Antibody Fv designs against bacterial ribosomal protein bS18

The surface that the antibody Fv covered on bacterial small ribosomal subunit protein bS18 was made of two stretches, each running from a helix into a loop. One, in the middle of the chain, was rich in charged side chains. The other, near the C terminus, was more hydrophobic.

Target sequence: MLKSKKKSSDGKRDDRENTRRRDNDPRKKRRKVCFFCANKTVADYKNADVLRKFITERGKIMTQRSTGCCAGHQRLLAIQIKRARQMGLIPYTAE

Starting design: VH: QVQLVQSGAEVKKPGASVKVSCKAFGYTFTTYVIHWVRQAPGQGLEWVGWINEDNGVTNYAQKFQGRVTMTRDTSISTAYMELSRLRSDDTAVYYCARGTLKYQALDIWGQGTMVTVSS VL: DIQMTQSPSSVSASVGDRVTIACRASESINSFLNWYQQRPGKAPQLLIYAASNLASGVPSRFSGSGSGTDFTLTINSLQPEDFATYYCQQENRTRSTFGGGTKLEIK

Backbone model:
């Protein structure tokens, strides 16, 4: 289960039928926080150990909703994962 | 069926090299990573390294740096592990195993290849 | 590199018993912890991935739990085929490591 900041957030689903409920009640489980904000770091293709946490079991880049990353960090994460794939540090997707 | 089939047992003298093969069946070889894991008689599992089958990038356990080489031939869906300057404590069963994409969980294992190093 | 410590190194138990096996990491590995079963004379088989997810075909009497540094594998109602050696493995780092194993023997 997943959540972000107090206000409802979140971009639209891009190309998949993947919908999740959201709730702004502060008594509910906390929303996911941006890993990169919390750790004062940025995505780097050479750190495959970190990047692998942000792919799905089929190797796809996790959506921003799933990662809880802010928009800027999500964009860089996607770039760095794609670079890591090109360098062979992270596999491409499975069918 | 999805499986990994390894080459047969090897007997080597100290100082020699051994090359073990691991052929994949039933899945797209270049999508996954192949790990190599060994087990000395009566001992636990020891991770040797992995190879990305798509582009051949490798990562080895520190104790094997400089002695192990992992390669692959994508045209025959086969991974290889070569271990050089063999010692008696390299006697073990050597397994190849396929790692899942996110967790590198070893979901398919080869049958193992016994490598015996004796003088 | 991350050290993985399994305990106990062996355990004797009877069919029907509940058995718990522990695995501790020297630093946080989040949930990047896999469990394997190895029956005598056989290759290991994946049992649990990502700390708590059963691999395909694994009976529901197996369960895994934990995150961070402390993980457990539990077998509820031990069966004859469960007498084997169990290994944990971390994948939080590119250089993976295995625990030393826990041999489960029939009492």
């Amino acid at each position: 289960m997943l959540k972000s900041k107090k206000k409802s957030s979140d971009g639209k689903r891009d190309d998949r039928e993947n919908t999740r409920r959201r709730d702004n009640d502060p008594r509910k489980k906390r929303r996911k926080v941006c890993f990169f904000c919390a750790n004062k770091t940025v995505a780097d293709y050479k750190n495959a150990d970190v990047l692998r946490k942000f792919i799905t079991e089929r190797g796809k880049i996790m959506t921003q909703r799933s990662t809880g990353c802010c928009a800027g960090h999500q964009r860089l994460l996607a770039i760095q994962i794609k670079r890591a794939r090109q360098m062979g540090l992270i596999p491409y997707t499975a069918e | 069926q999805v499986q990994l089939v390894q080459s047969g047992a090897e007997v080597k003298k100290p100082g020699a090299s051994v090359k073990v093969s691991c052929k994949a069946f039933g899945y797209t070889f270049t999508t996954y990573v192949i790990h190599w894991v060994r087990q000395a008689p009566g001992q636990g599992l020891e991770w040797v390294g992995w190879i990305n089958e798509d582009n051949g990038v490798t990562n080895y356990a520190q104790k094997f740096q400089g002695r192990v080489t992992m390669t692959r031939d994508t045209s025959i869906s086969t991974a290889y592990m070569e271990l050089s300057r063999l010692r008696s404590d390299d006697t073990a069963v050597y397994y190849c195993a396929r790692g899942t994409l996110k967790y590198q969980a070893l979901d398919i294992w080869g049958q193992g290849t016994m490598v015996t190093v004796s003088s | 590199d991350i050290q993985m410590t399994q305990s106990p190194s062996s355990v004797s138990a009877s069919v029907g018993d509940r058995v718990t096996i522990a695995c501790r990491a020297s630093e946080s590995i989040n949930s990047f912890l896999n469990w394997y079963q190895q029956r005598p004379g056989k290759a290991p088989q994946l049992l649990i991935y990502a700390a708590s997810n059963l691999a395909s075909g694994v009976p529901s009497r197996f369960s895994g739990s934990g995150s961070g540094t402390d993980f457990t594998l539990t077998i509820n109602s031990l069966q004859p085929e469960d007498f084997a050696t169990y290994y944990c493995q971390q994948e939080n780092r590119t250089r993976s490591t295995f625990g030393g194993g826990t041999k489960l023997e029939i009492k």

All structures and binding effects described here were predicted by computation, and none was measured at the bench. Binder residues are marked HC for the heavy chain or LC for the light chain, and numbering runs sequentially along each chain rather than following an antibody scheme. Each design was made from the running best, initially the starting design, and compared with it.

1. With tyrosine in place of HC Leu101, in CDR-H3, computed binding went down. The leucine had bridged both target stretches, touching Arg58 and Gly59 in one and Pro91, Thr93 and Ala94 in the other. The variant could not be placed reliably, so I could only infer that a phenol ring was too bulky for this spot.

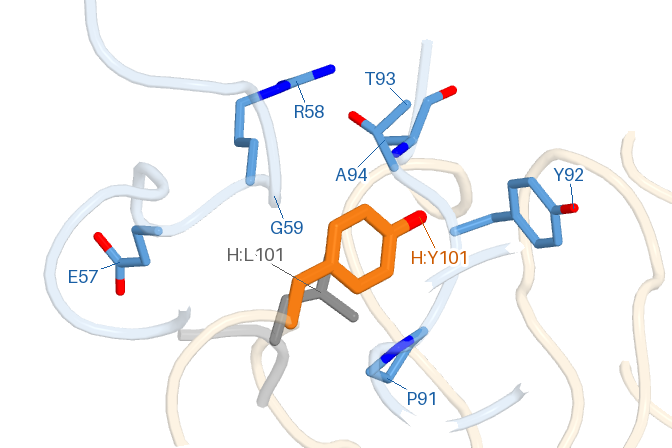
Tyrosine (orange) in place of HC Leu101 (gray), with target residues including Arg58, Gly59 and Pro91 in blue. In every panel, a dashed line is a polar contact in that particular model; a bond that most other predictions lack is treated as absent in the text.

2. Lysine in place of LC Asn92, in CDR-L3, gave a predicted loss. The asparagine had made a hydrogen bond to target Lys53. The new contacts were uncertain, but a lysine side chain cannot accept such a bond and would probably have brought like charges together.

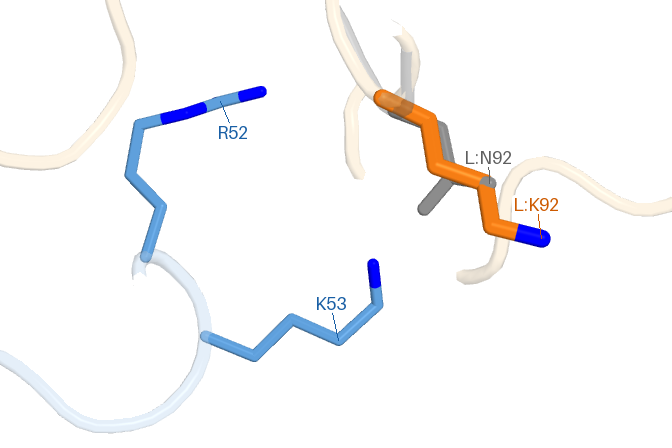
Lysine in place of LC Asn92, laid onto the earlier pose beside target Arg52 and Lys53.

3. Arginine in place of HC Lys102, in CDR-H3, was expected to hurt. The lysine had lain along target Lys53, Ile55 and Thr56, hydrogen bonding to the backbone of Lys53 and Ile55, while its own backbone bonded to Arg52. No dependable pose emerged for arginine. It kept the charge, but its broad guanidinium group may have fitted those backbone carbonyls less well than a compact amine.

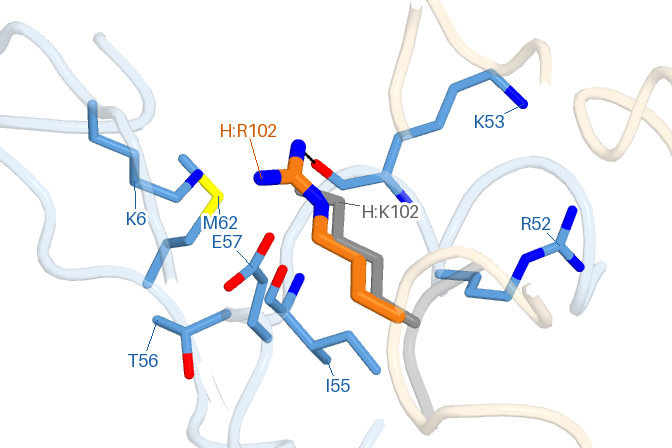
Arginine in place of HC Lys102, near target Arg52, Lys53, Ile55 and Thr56.

4. Glutamate in place of LC Phe32, in CDR-L1, sent computed binding down. The ring had rested against target Lys53. An acid beside a lysine might look attractive, but the model was too uncertain to show any pairing, and the ring's contact with the lysine's hydrocarbon stem was probably worth more.

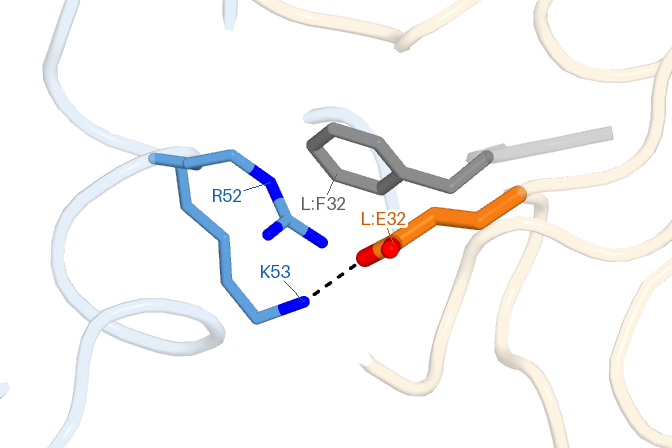
Glutamate in place of LC Phe32, beside target Arg52 and Lys53.

5. This design combined valine in place of HC Leu101 with histidine in place of LC Phe32, and the result was a predicted loss. Neither new side chain could be located with confidence. Valine may have been too short to span the target's Arg58 and Pro91 loops, and histidine too polar to replace the phenyl ring on Lys53, but their effects could not be separated.

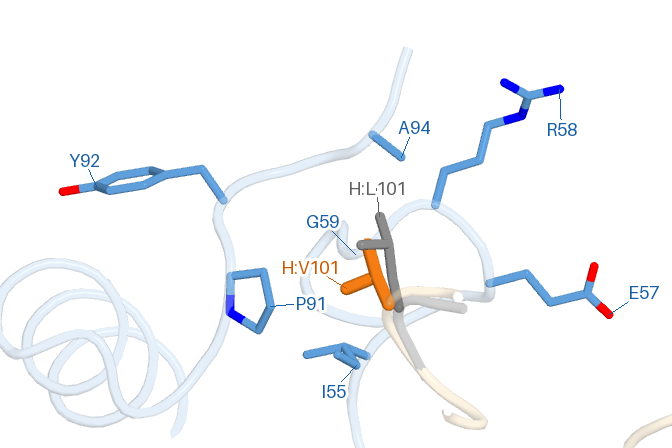
Valine in place of HC Leu101, near target Arg58, Gly59, Pro91 and Ala94.

6. With aspartate in place of HC Leu101, computed binding fell. Target Arg58 offered a possible charge partner, but the leucine had also covered Pro91 and Ala94. Without a trustworthy structure, my reading was that a short, charged side chain gave up that nonpolar packing and was costly to bury.

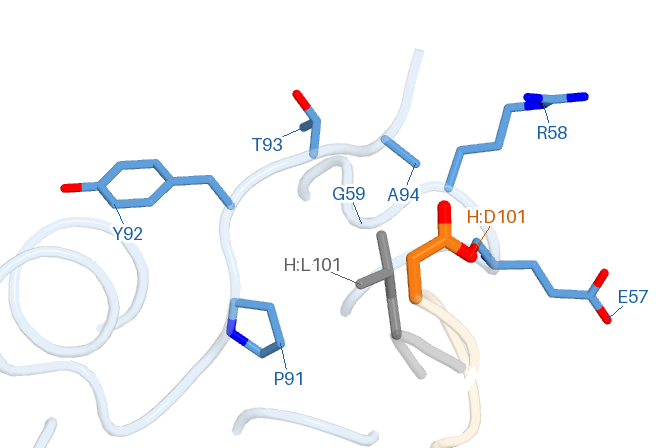
Aspartate in place of HC Leu101, overlaid on the earlier pose with target Arg58, Pro91 and Ala94.

7. Asparagine in place of LC Tyr49, a framework residue, was expected to hurt binding. The tyrosine had both leaned on target Glu57 and hydrogen bonded to it. Asparagine can also donate a hydrogen bond, but it probably lacked the reach and the flat packing surface. Its own position remained unresolved.

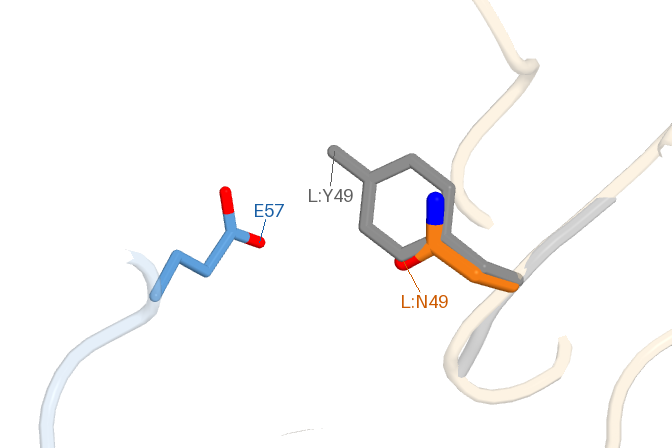
Asparagine in place of LC Tyr49, superimposed on the earlier pose next to target Glu57.

8. Phenylalanine in place of HC Val57, in CDR-H2, brought a predicted loss. The valine had sat against target Gly88, which meant close against the main chain. There may have been no room for a ring, although the modelled complex was too doubtful to establish a clash.

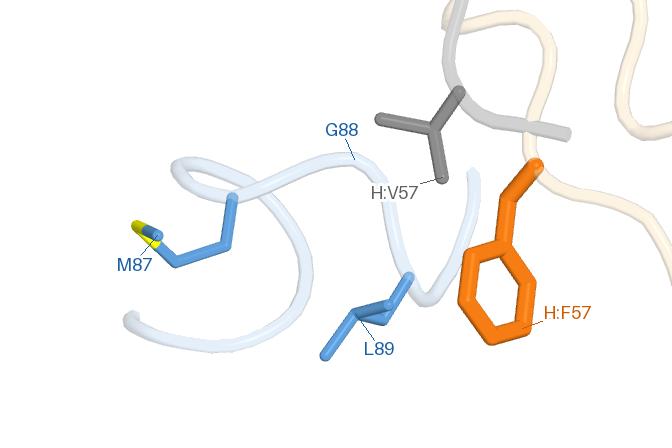
Phenylalanine in place of HC Val57, with target Met87, Gly88 and Leu89.

9. Glutamine in place of LC Phe32 lowered computed binding. Nothing reliable could be said about what replaced the ring's contact with target Lys53. Since a neutral amide had now lost ground as the acid had, the missing aromatic surface seemed a likelier cause than charge.

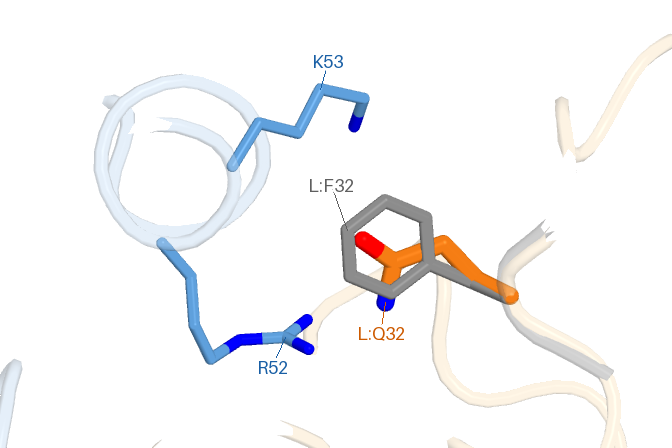
Glutamine in place of LC Phe32, laid onto the earlier pose near target Arg52 and Lys53.

10. Glycine in place of HC Thr31, in CDR-H1, came together with leucine in place of LC Thr94, in CDR-L3, and the pair was expected to hurt. HC Thr31 had touched target Ala94, while LC Thr94 had hydrogen bonded to target Asp49 through both backbone and side chain. The edits removed a packing group and a hydroxyl, but the geometry was uncertain and neither could be blamed alone.

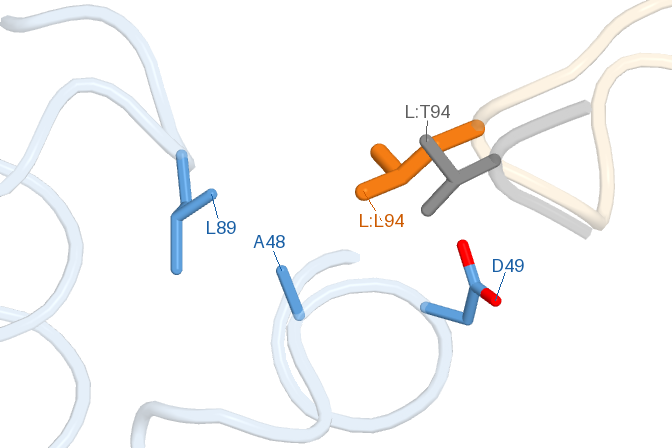
Leucine in place of LC Thr94, with target Ala48, Asp49 and Leu89.

11. For arginine in place of LC Tyr49, the prediction was a loss. A salt bridge to target Glu57 was chemically possible, but no convincing pose supported one. Taken with the asparagine result, this suggested that the glutamate was better served by a rigid ring holding a hydroxyl at a fixed distance.

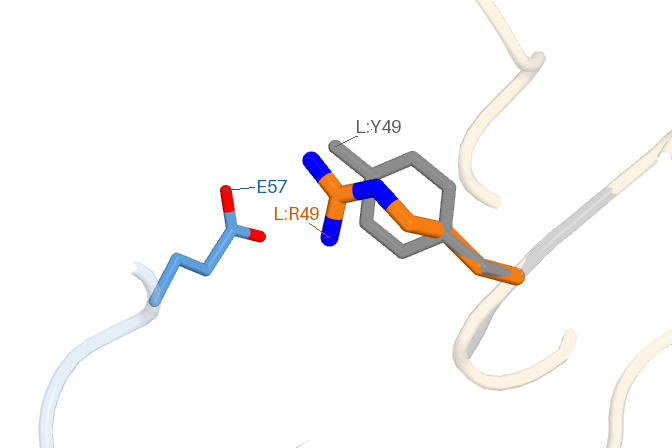
Arginine in place of LC Tyr49, overlaid on the earlier pose beside target Glu57.

12. With asparagine in place of LC Arg93, in CDR-L3, computed binding went down, leaving the starting design as the running best. The arginine had only grazed target Asp49 and Arg52, and the variant's placement was unclear, so the contacts did not explain the result. A longer-range attraction to Asp49 may have been lost.

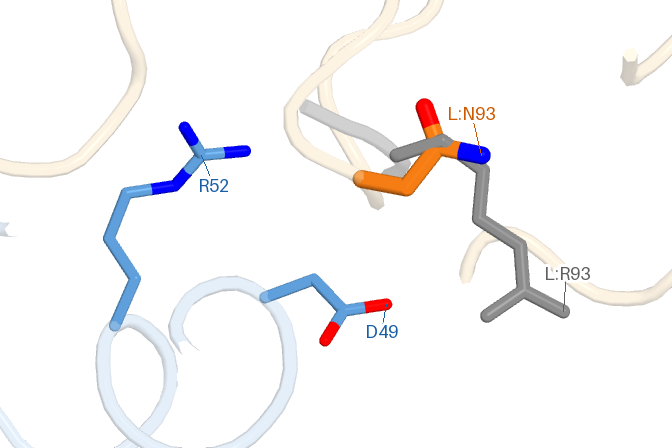
Asparagine in place of LC Arg93, near target Asp49 and Arg52.

13. Phenylalanine in place of HC Val33, in CDR-H1, produced a large predicted gain and was carried forward in a new running best. The valine had scarcely reached target Pro91, whereas the ring packed against both Ile90 and Pro91. The larger side chain apparently filled a gap over this hydrophobic part of the C-terminal loop, and proline is often a good partner for an aromatic face.

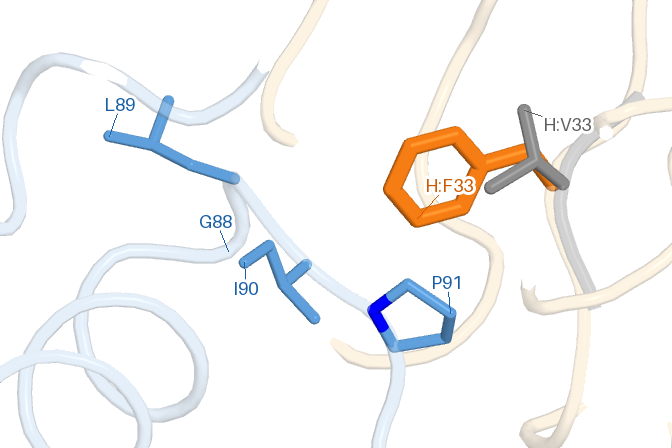
Phenylalanine in place of HC Val33, with target Gly88, Leu89, Ile90 and Pro91.

14. Lysine in place of HC Asn55, in CDR-H2, was expected to help, and it joined the running best. The asparagine had only skimmed the target from Arg85 to Gly88, while the lysine lay against Gln86 and Gly88. Its extra length probably supplied that packing, and its positive charge may have suited the C-terminal end of the target helix.

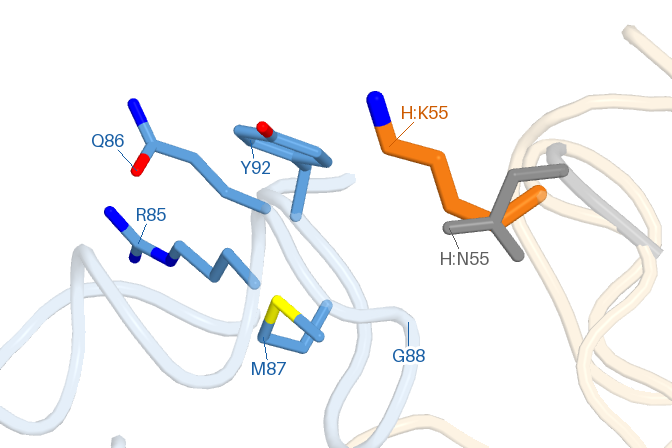
Lysine in place of HC Asn55, alongside target Arg85, Gln86, Met87 and Gly88.

15. Asparagine in place of HC Leu101, together with serine in place of LC Arg93, drove computed binding sharply down. In the running best, LC Arg93 now formed a salt bridge with target Asp49, and the leucine still spanned both target loops. The design had no credible pose. Giving up a charge pair and a hydrophobic contact at once was a plausible cause, though each edit's share was unknown.

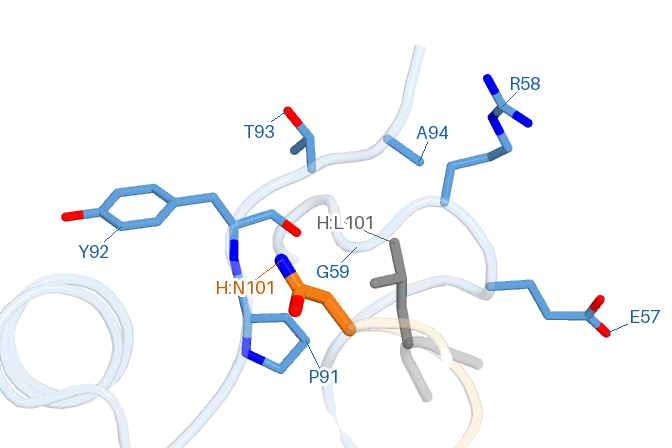
Asparagine in place of HC Leu101, superimposed on the earlier pose with target Arg58, Gly59 and Pro91.

16. Leucine in place of LC Thr94, this time alone, left computed binding about the same and was not kept. A backbone hydrogen bond to target Asp49 gave way to packing against the same residue, apparently an even trade. This cast some suspicion on the glycine edit in design 10, although the surrounding binder had since changed.

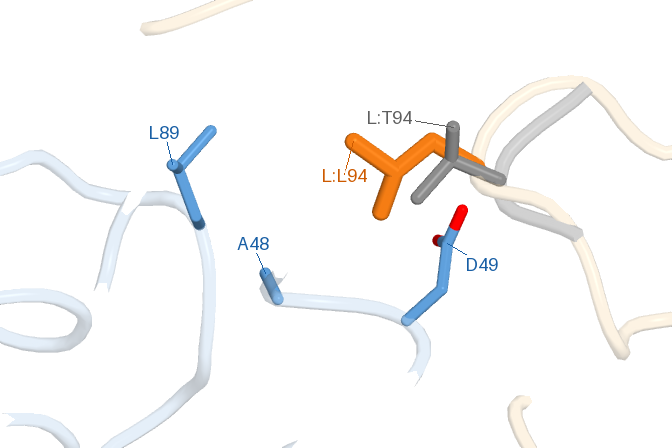
Leucine in place of LC Thr94, near target Ala48, Asp49 and Leu89.

17. With isoleucine in place of HC Leu101 and serine in place of LC Glu91, in CDR-L3, computed binding went up, and both edits entered the running best. Isoleucine kept the contacts with target Arg58, Pro91, Thr93 and Ala94, though not Gly59, and serine preserved the backbone hydrogen bond to target Arg52. Nearby, the backbone of LC Asn92 gained a hydrogen bond to target Arg52, and the LC Thr94 side chain regained its bond to target Asp49. CDR-L3 may have settled more closely onto the helix, but neither edit could be credited separately.

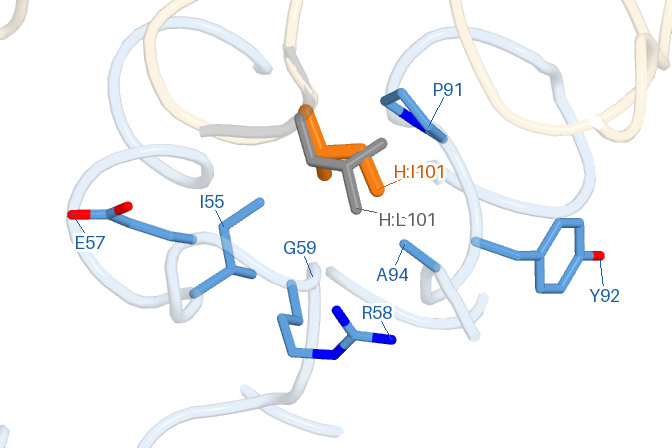
Isoleucine in place of HC Leu101, with target Arg58, Gly59, Pro91 and Ala94.

18. Tyrosine in place of LC Thr94 made no appreciable difference to predicted binding, so threonine stayed. The tyrosine kept the backbone hydrogen bond to target Asp49, packed against Ala48, Arg52 and Leu89, and bonded to the Leu89 backbone. However, the side-chain bond to Asp49 disappeared, HC Phe33 lost contact with target Ile90, and HC Ile101 lost contact with target Thr93. The gains and losses seemed to cancel.

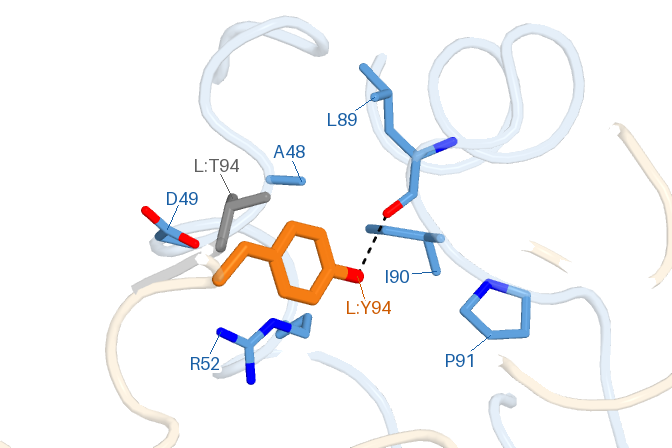
Tyrosine in place of LC Thr94, among target Ala48, Asp49, Arg52 and Leu89.

The best overall was design 17, with a large predicted gain over the start. It carried phenylalanine in place of HC Val33, lysine in place of HC Asn55, isoleucine in place of HC Leu101 and serine in place of LC Glu91, and its interface was modelled with confidence.

Final design: VH: QVQLVQSGAEVKKPGASVKVSCKAFGYTFTTYFIHWVRQAPGQGLEWVGWINEDKGVTNYAQKFQGRVTMTRDTSISTAYMELSRLRSDDTAVYYCARGTIKYQALDIWGQGTMVTVSS VL: DIQMTQSPSSVSASVGDRVTIACRASESINSFLNWYQQRPGKAPQLLIYAASNLASGVPSRFSGSGSGTDFTLTINSLQPEDFATYYCQQSNRTRSTFGGGTKLEIK

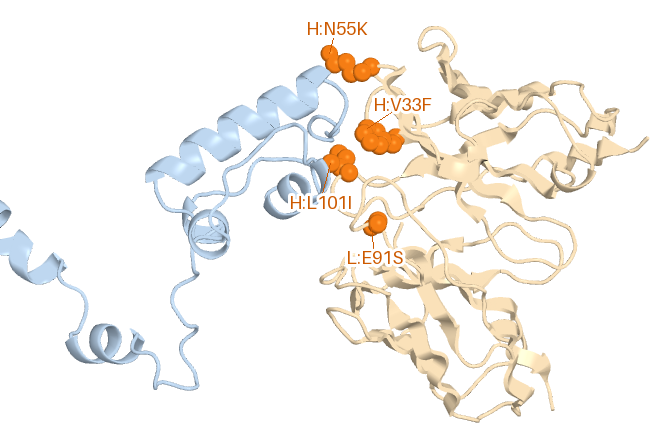
The whole final complex, with the target in pale blue, the binder in pale orange and the side chains that differ from the start as orange spheres.

On the target's C-terminal stretch, the predictions favored an aromatic ring at HC 33 over Ile90 and Pro91, a long lysine at HC 55 reaching Gln86, and a compact valine at HC 57 against Gly88. HC Thr31 and HC Asn52 also made contact there, but neither was tested alone. Between the two stretches, HC 101 did best with a medium-sized aliphatic side chain, leucine or isoleucine.

On the charged stretch, the predictions favored lysine at HC 102 for bonding to the target backbone, phenylalanine at LC 32 against Lys53, and tyrosine at LC 49 against Glu57. CDR-L3 held target Asp49 and Arg52 largely through its backbone, with asparagine preferred at LC 92 and arginine at LC 93. Serine at LC 91 was favored in company with HC Ile101, while LC 94 accepted larger side chains without predicted benefit.

The computed results argued against tyrosine or short polar residues at HC 101, a ring at HC 57, arginine at HC 102 and lysine at LC 92. They also argued against trading the LC aromatic rings for complementary charges: even beside charged target residues, the modelled interface did better with a ring to pack against them.